Mutating a nanobody against Enterocin A Immunity

The target is Enterocin A Immunity, from Lactobacillus: MKREKPKTVLLAEINACLQEPISAKEKRIFLLAKRYLEKKKYLSAIVSSLQNALTPLAIREELSDGGKKIYRLLLDPKFPGKRRFGVGIMSLFRG

The starting nanobody, numbered sequentially along its chain: DVQLQASGGGSVQAGGSLRLSCVASQNLSLFFGLGWYRQVPGSQRERVALIVHRRIVYAGSVEGRFTISRDNAKNSIYLQMNNLKPEDSAVYYCRAIGLGSYWGQGTQVTVSS

Folding the sequences together gives this model.
């Protein structure tokens, strides 16, 4: 019962999205997230930052198809970068 | 395939209230965006209220009077409309946004002075 690591899944989805004609806003957001994933930053912090960066685009209905796919993945409660207690995100920002 | 069925429209005098309901054929967790839009003949459909993640946004003309909500157990989205005005008269549509974007059938709201 092997699962792909969540960092690997997220990075693959970002790389796929970057191959598509996406907006400059999305490109900047995804390139930064890719850089953090490659530098082995905490996944929960990257997921939180990416959610926060993409939410305004979702509200303005400006997400590409690839952006929608990534955004839905980040919001999935089963995505492994999320803590059940919700403490992980706040703990990282306190540190 | 996603189907949305809106209901709850009707006629009401200015100052009155209506509650719109929208039932989805799929679990609401499939969607990151849930909203209500309205359209008068000859105009573009305009957004009234939208839930995205944990954020809710309203059109300025309805803020303080309308409340969007959801009930995940019933796969339902609601719009509570209070202190209705004649300019709120329109066909109202619910919308769900995920990998695709899905619209309900319209429900007419008519507010008379």
């Amino acid at each position: 019962m092997k699962r792909e690591k969540p960092k690997t899944v997220l990075l693959a989805e970002i790389n796929a999205c970057l191959q598509e004609p996406i907006s400059a806003k999305e490109k900047r957001i995804f390139l930064l997230a890719k850089r953090y994933l490659e530098k082995k930053k905490y996944l929960s912090a990257i997921v939180s930052s990416l959610q926060n960066a993409l939410t305004p685009l979702a509200i303005r209905e400006e997400l590409s198809d690839g952006g929608k796919k990534i955004y839905r993945l980040l919001l999935d409660p089963k995505f492994p970068g999320k803590r059940r207690f919700g403490v992980g995100i706040m703990s990282l920002f306190r540190g | 395939d996603v189907q949305l069925q809106a209901s709850g429209g009707g006629s009401v005098q200015a100052g009155g209230s209506l509650r719109l309901s929208c039932v989805a054929s799929q679990n609401l967790s499939l969607f990151f965006g849930l909203g209500w839009y309205r359209q008068v003949p000859g105009s573009q459909r305009e957004r009234v209220a939208l839930i995205v993640h944990r954020r809710i946004v309203y059109a300025g003309s309805v803020e303080g009077r309308f409340t969007i909500s959801r009930d995940n157990a019933k796969n339902s989205i609601y719009l509570q409309m209070n202190n209705l005005k004649p300019e709120d008269s329109a066909v109202y549509y619910c919308r769900a946004i995920g990998l695709g974007s899905y619209w309900g059938q319209g429900t007419q709201v008519t507010v008379s002075s």

None of these binders has been made or tested, so all structures and outcomes are computed predictions.

What does mutating the binder's leucine 30 to asparagine and glycine 98 to lysine do to target engagement? It is predicted to be far weaker. Originally, the backbone of Leu30 in CDR1 hydrogen-bonds to target Arg72, and Gly98 in CDR3 grazes target Lys68. The candidate has no reliable placement, possibly because it brings lysine toward an already positive patch.

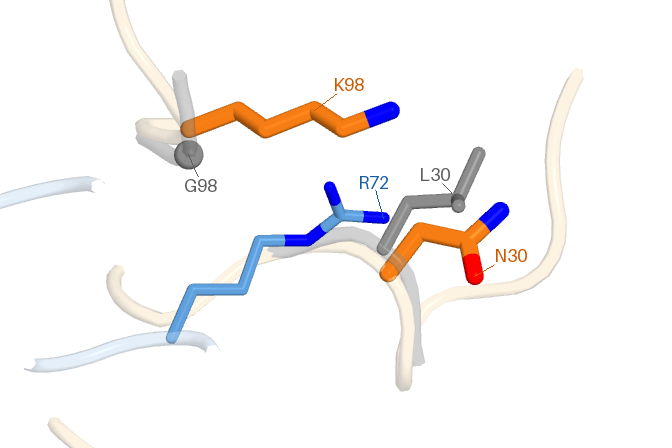
Mutations to Asn30 and Lys98 overlaid on the earlier pose near target Arg72, with old side chains gray, new ones orange and target residues blue. Throughout, dashed lines are the polar contacts of just the one model drawn; some don't hold up in repeat predictions, and the text doesn't count them.

Would leucine 30 to arginine and valine 57 to isoleucine change binding from that of the running best, still the starting design? Yes, it is predicted to weaken. Arg30 keeps the backbone bond but puts positive charge near target Arg72, which may repel it. Position 57 in CDR2 rests against target Ile59 either way.

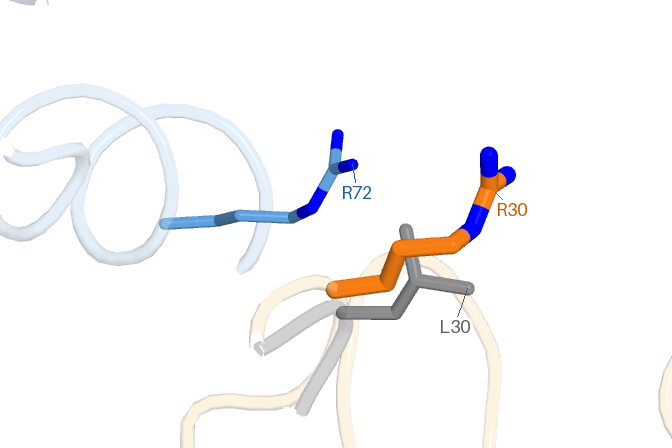
Leucine 30 to arginine, beside target Arg72.

Does leucine 30 to arginine improve binding when paired with valine 52 to isoleucine? No, predicted binding declines. The backbone bond to target Arg72 survives. In CDR2, Val52 nestles against target Ala58, Ile59 and Tyr71, whereas Ile52 loses the tyrosine, suggesting a poorer fit despite similar chemistry.

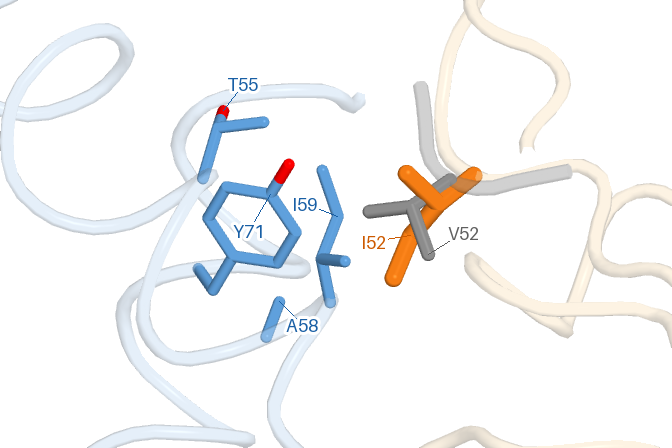
Valine 52 to isoleucine, among target Ala58, Ile59 and Tyr71.

How does a candidate with phenylalanine 32 to asparagine and leucine 99 to serine stack up? Far behind in predicted binding, with no dependable pose. Phe32 in CDR1 normally lies against target Leu63, Lys68 and Tyr71, and Leu99 in CDR3 against target Lys69 and Arg72. Smaller polar residues probably cannot replace that packing.

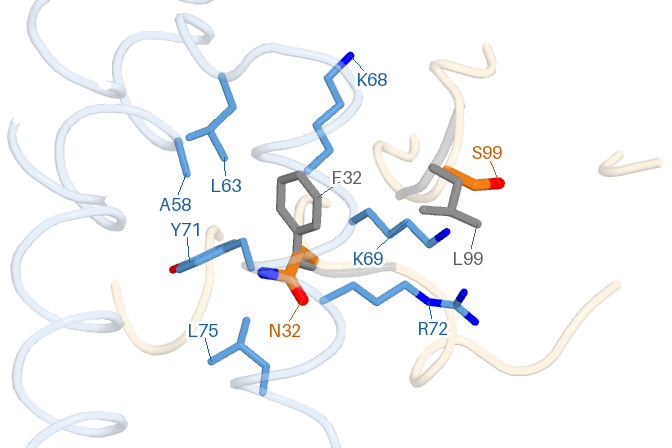
Mutations to Asn32 and Ser99 overlaid on the earlier pose near target Leu63, Lys68, Lys69, Tyr71 and Arg72.

Is binding better after arginine 54 to asparagine and glycine 98 to leucine? No, it is predicted to be far worse, and the pose is uncertain. Arg54 in CDR2 has no consistent partner and Gly98 only brushes target Lys68, so these contacts do not explain the drop.

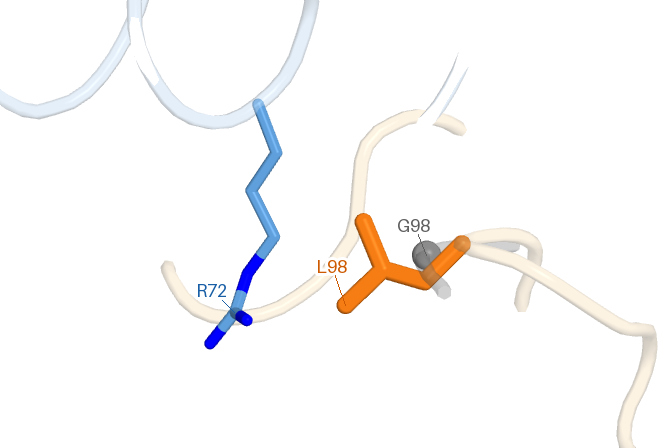
Glycine 98 to leucine, overlaid on the earlier pose near target Arg72.

What follows from leucine 30 to glutamine and phenylalanine 32 to methionine? Much weaker engagement is expected, and no clear binding mode emerges. Leu30 bonds to target Arg72 through its backbone, which glutamine could also do. Methionine is hydrophobic but lacks the flat ring that may suit target Leu63 and Tyr71. Neither mutation is tested alone.

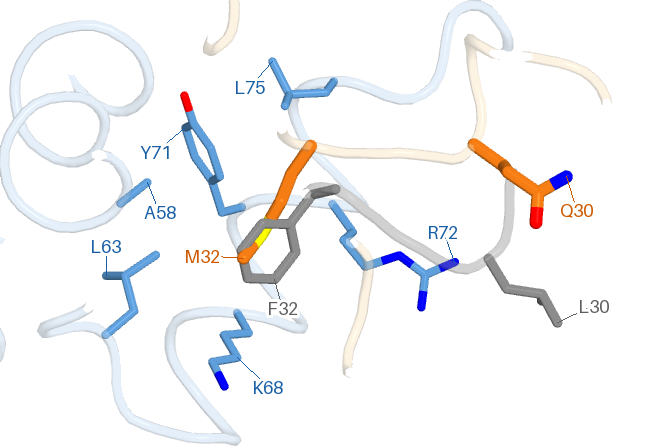
Mutations to Gln30 and Met32, near target Leu63, Lys68, Tyr71 and Arg72.

Would valine 52 to tryptophan and leucine 99 to glutamine make the nanobody bind differently? Yes, far more weakly in the prediction, which cannot place it reliably. Tryptophan may overfill valine's space by target Ala58, Ile59 and Tyr71, while glutamine may sacrifice leucine's packing along target Lys69 and Arg72.

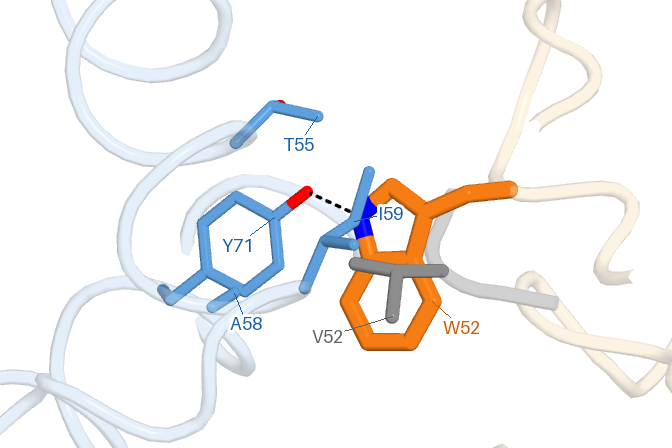
Valine 52 to tryptophan, among target Ala58, Ile59 and Tyr71.

Does leucine 30 to arginine with leucine 99 to glutamate improve binding? Yes, predicted binding improves, and this becomes the running best. Glu99 preserves the packing against target Lys69 and Arg72 and adds a salt bridge to the latter, a plausible match for this positive patch. Arg30 gives up the backbone bond and only skims that arginine. Binder Tyr37 and Ile97 also gain packing against target Glu61 and Lys68, respectively. The credit belongs to the pair of mutations.

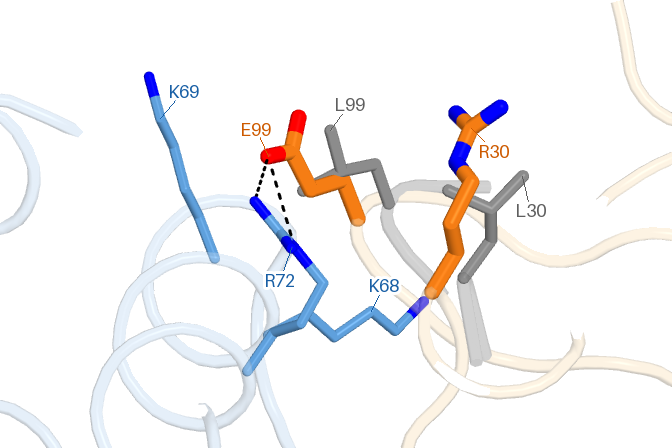
Mutations to Arg30 and Glu99, near target Lys68, Lys69 and Arg72.

How does adding arginine 54 to valine and serine 101 to glycine compare with the new running best? It falls behind in predicted binding. Position 54 still lacks a steady partner, and position 101 in CDR3 still grazes target Lys68, leaving the decline unexplained.

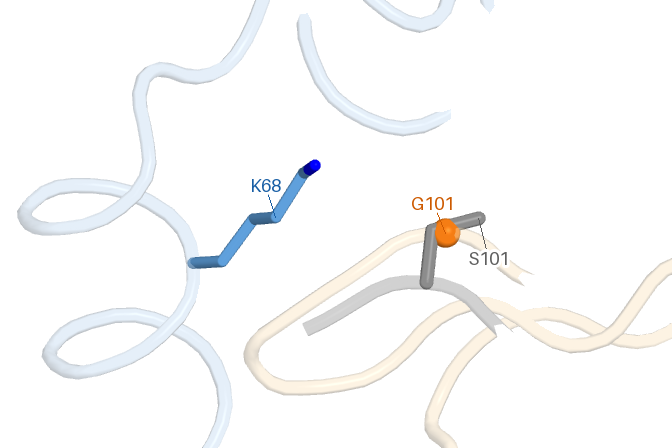
Serine 101 to glycine, beside target Lys68.

Is binding better after arginine 55 to asparagine and glycine 98 to leucine? No, it is modelled as worse. Position 55 in CDR2 stays against target Ile59, and Leu98 trades glycine's faint touch on target Lys68 for packing against Arg72. Added contact is no guarantee of improvement, and the cause here is unclear.

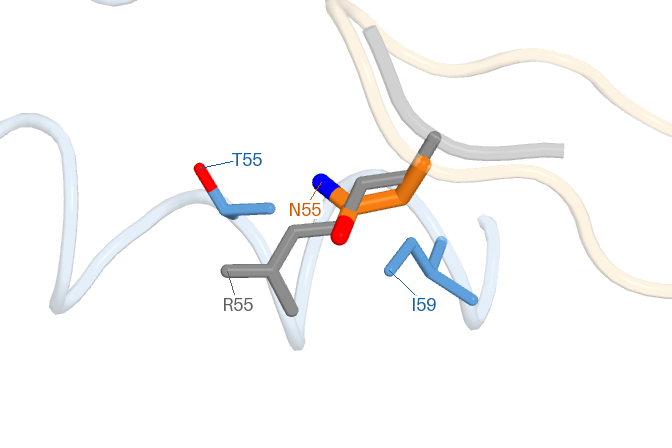
Arginine 55 to asparagine, near target Thr55 and Ile59.

What do valine 52 to lysine and arginine 55 to phenylalanine mean for engagement? It is predicted to be far weaker, with no trustworthy pose. Lysine may bury a charge against target Ala58, Ile59 and Tyr71, while a rigid ring may fit beside Ile59 less easily than flexible arginine.

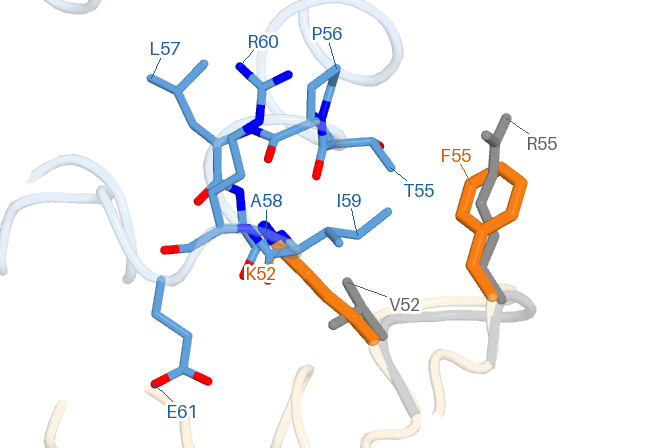
Mutations to Lys52 and Phe55 overlaid on the earlier pose near target Thr55, Ala58 and Ile59.

Would valine 52 to alanine and histidine 53 to glutamine alter binding? Yes, computed binding is much weaker and the placement unresolved. Alanine may be too short to cover valine's hydrophobic patch, and glutamine may not reproduce the packing of His53, in CDR2, against target Leu75.

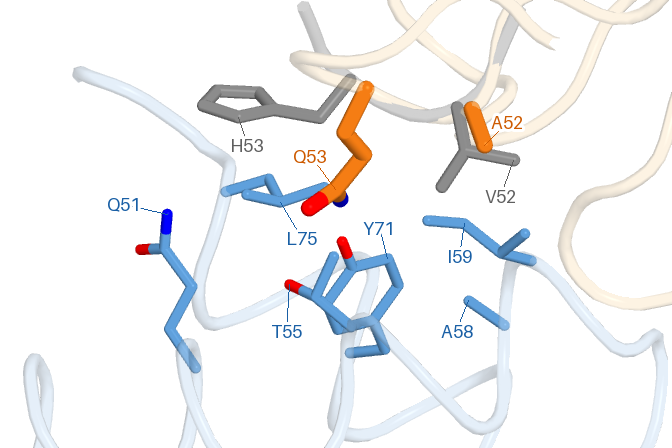
Mutations to Ala52 and Gln53 overlaid on the earlier pose near target Ala58, Ile59, Tyr71 and Leu75.

Does histidine 53 to isoleucine with isoleucine 97 to methionine improve on the running best? Yes, predicted binding improves, and both mutations carry forward. Where histidine leans on target Leu75, Ile53 also reaches Gln51, Tyr71 and Leu74 and makes a backbone hydrogen bond to Tyr71. This largely nonpolar surface plausibly suits isoleucine. In CDR3, position 97 moves from target Lys68 to Glu61. The pose shifts, costing binder Tyr37 its packing and Arg47 its salt bridge with target Glu61, and binder Val52 its contact with target Ala58. The mutations' contributions cannot be separated.

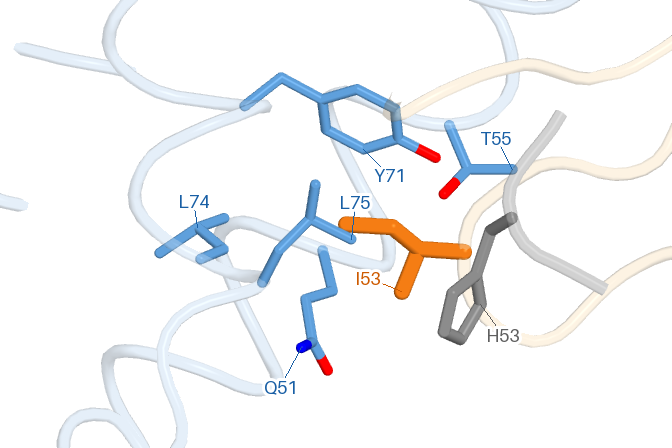
Histidine 53 to isoleucine, among target Gln51, Tyr71, Leu74 and Leu75.

Where do serine 29 to valine and phenylalanine 32 to serine leave the binder? Far behind the running best in predicted binding, without a credible pose. Ser29 in CDR1 hardly meets target Leu75, but Phe32 now spans target Leu63, Lys68, Tyr71 and Arg72, where serine probably leaves a gap.

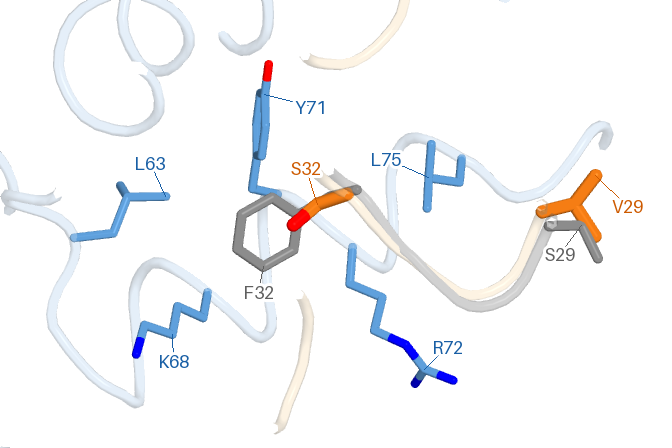
Mutations to Val29 and Ser32 overlaid on the earlier pose near target Leu63, Tyr71 and Leu75.

Is binding better after phenylalanine 32 to isoleucine and arginine 54 to threonine? No, it is predicted to be far worse. Ile32 retains target Lys68, Tyr71 and Arg72 but misses Leu63, perhaps for lack of reach. Position 54 swaps the hydrogen bond it now makes to the backbone of target Lys82 for one to Thr55. As the pose shifts, binder Arg55 gains target Ile59, while binder Ile53 loses target Leu74.

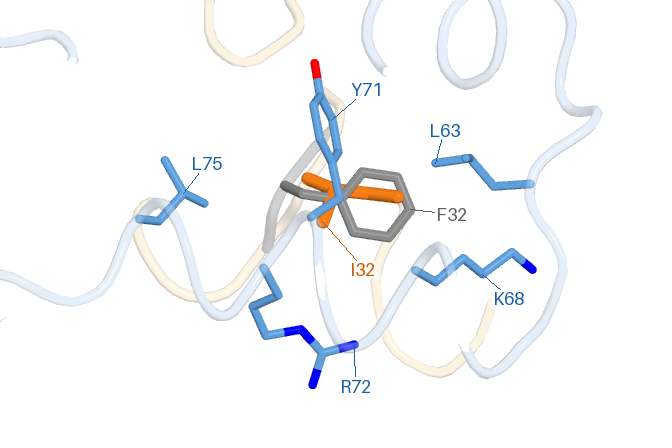
Phenylalanine 32 to isoleucine, near target Leu63, Lys68, Tyr71 and Arg72.

What happens to engagement with phenylalanine 32 to methionine and arginine 55 to glutamate? It is expected to weaken greatly, and no convincing arrangement appears. Losing the ring against target Leu63 and Tyr71 may contribute, as may reversing the charge of a side chain that rests on target Thr55.

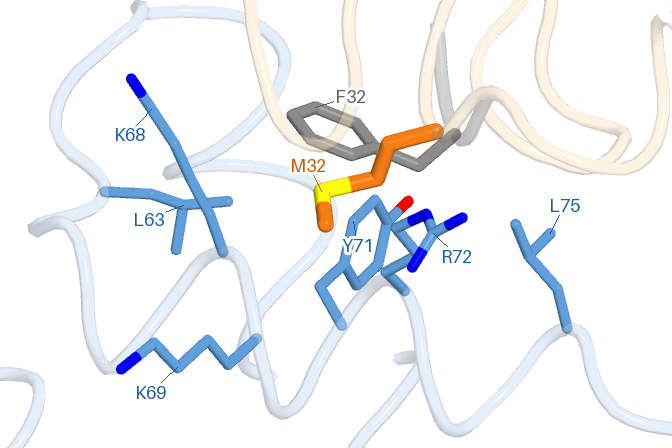
Phenylalanine 32 to methionine, overlaid on the earlier pose near target Leu63, Lys68, Tyr71 and Arg72.

The best design overall carries Arg30, Ile53, Met97 and Glu99, has a confidently modelled interface, and is predicted to bind far better than the start: DVQLQASGGGSVQAGGSLRLSCVASQNLSRFFGLGWYRQVPGSQRERVALIVIRRIVYAGSVEGRFTISRDNAKNSIYLQMNNLKPEDSAVYYCRAMGEGSYWGQGTQVTVSS

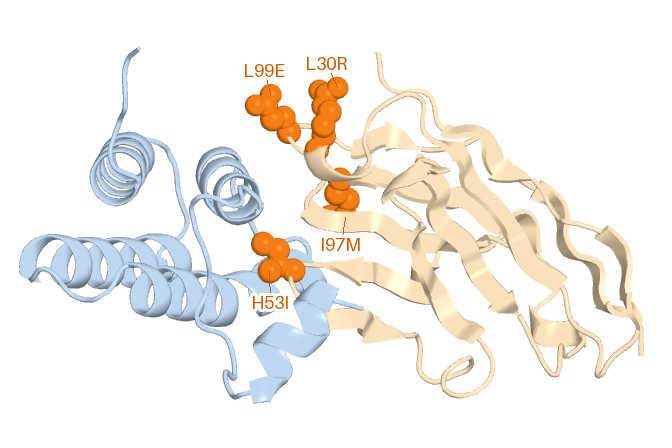
The final complex, with the target pale blue, the binder pale orange and mutated side chains as orange spheres.

The predictions favor hydrophobic side chains fitted closely to the target's helices. Binder Phe32 covers target Leu63, Lys68, Tyr71 and Arg72; binder Ile53 reaches target Gln51, Tyr71, Leu74 and Leu75; and binder Leu50, Val52 and Val57 gather around target Ile59. Arginines supply polar links: binder Arg95 forms a salt bridge with target Glu61, where binder Met97 also rests, and binder Arg47 and Arg54 hydrogen-bond to the backbones of target Ile59 and Lys82. Glutamate at binder position 99 is favored alongside Arg30, although its salt bridge is not among the final contacts.

The predictions argue against replacing the binder's Phe32, resizing or charging Val52, enlarging Gly98, or giving up Arg54 or Arg55. Every such candidate falls behind, but each carries paired mutations, so these cautions remain inferences from recurring patterns.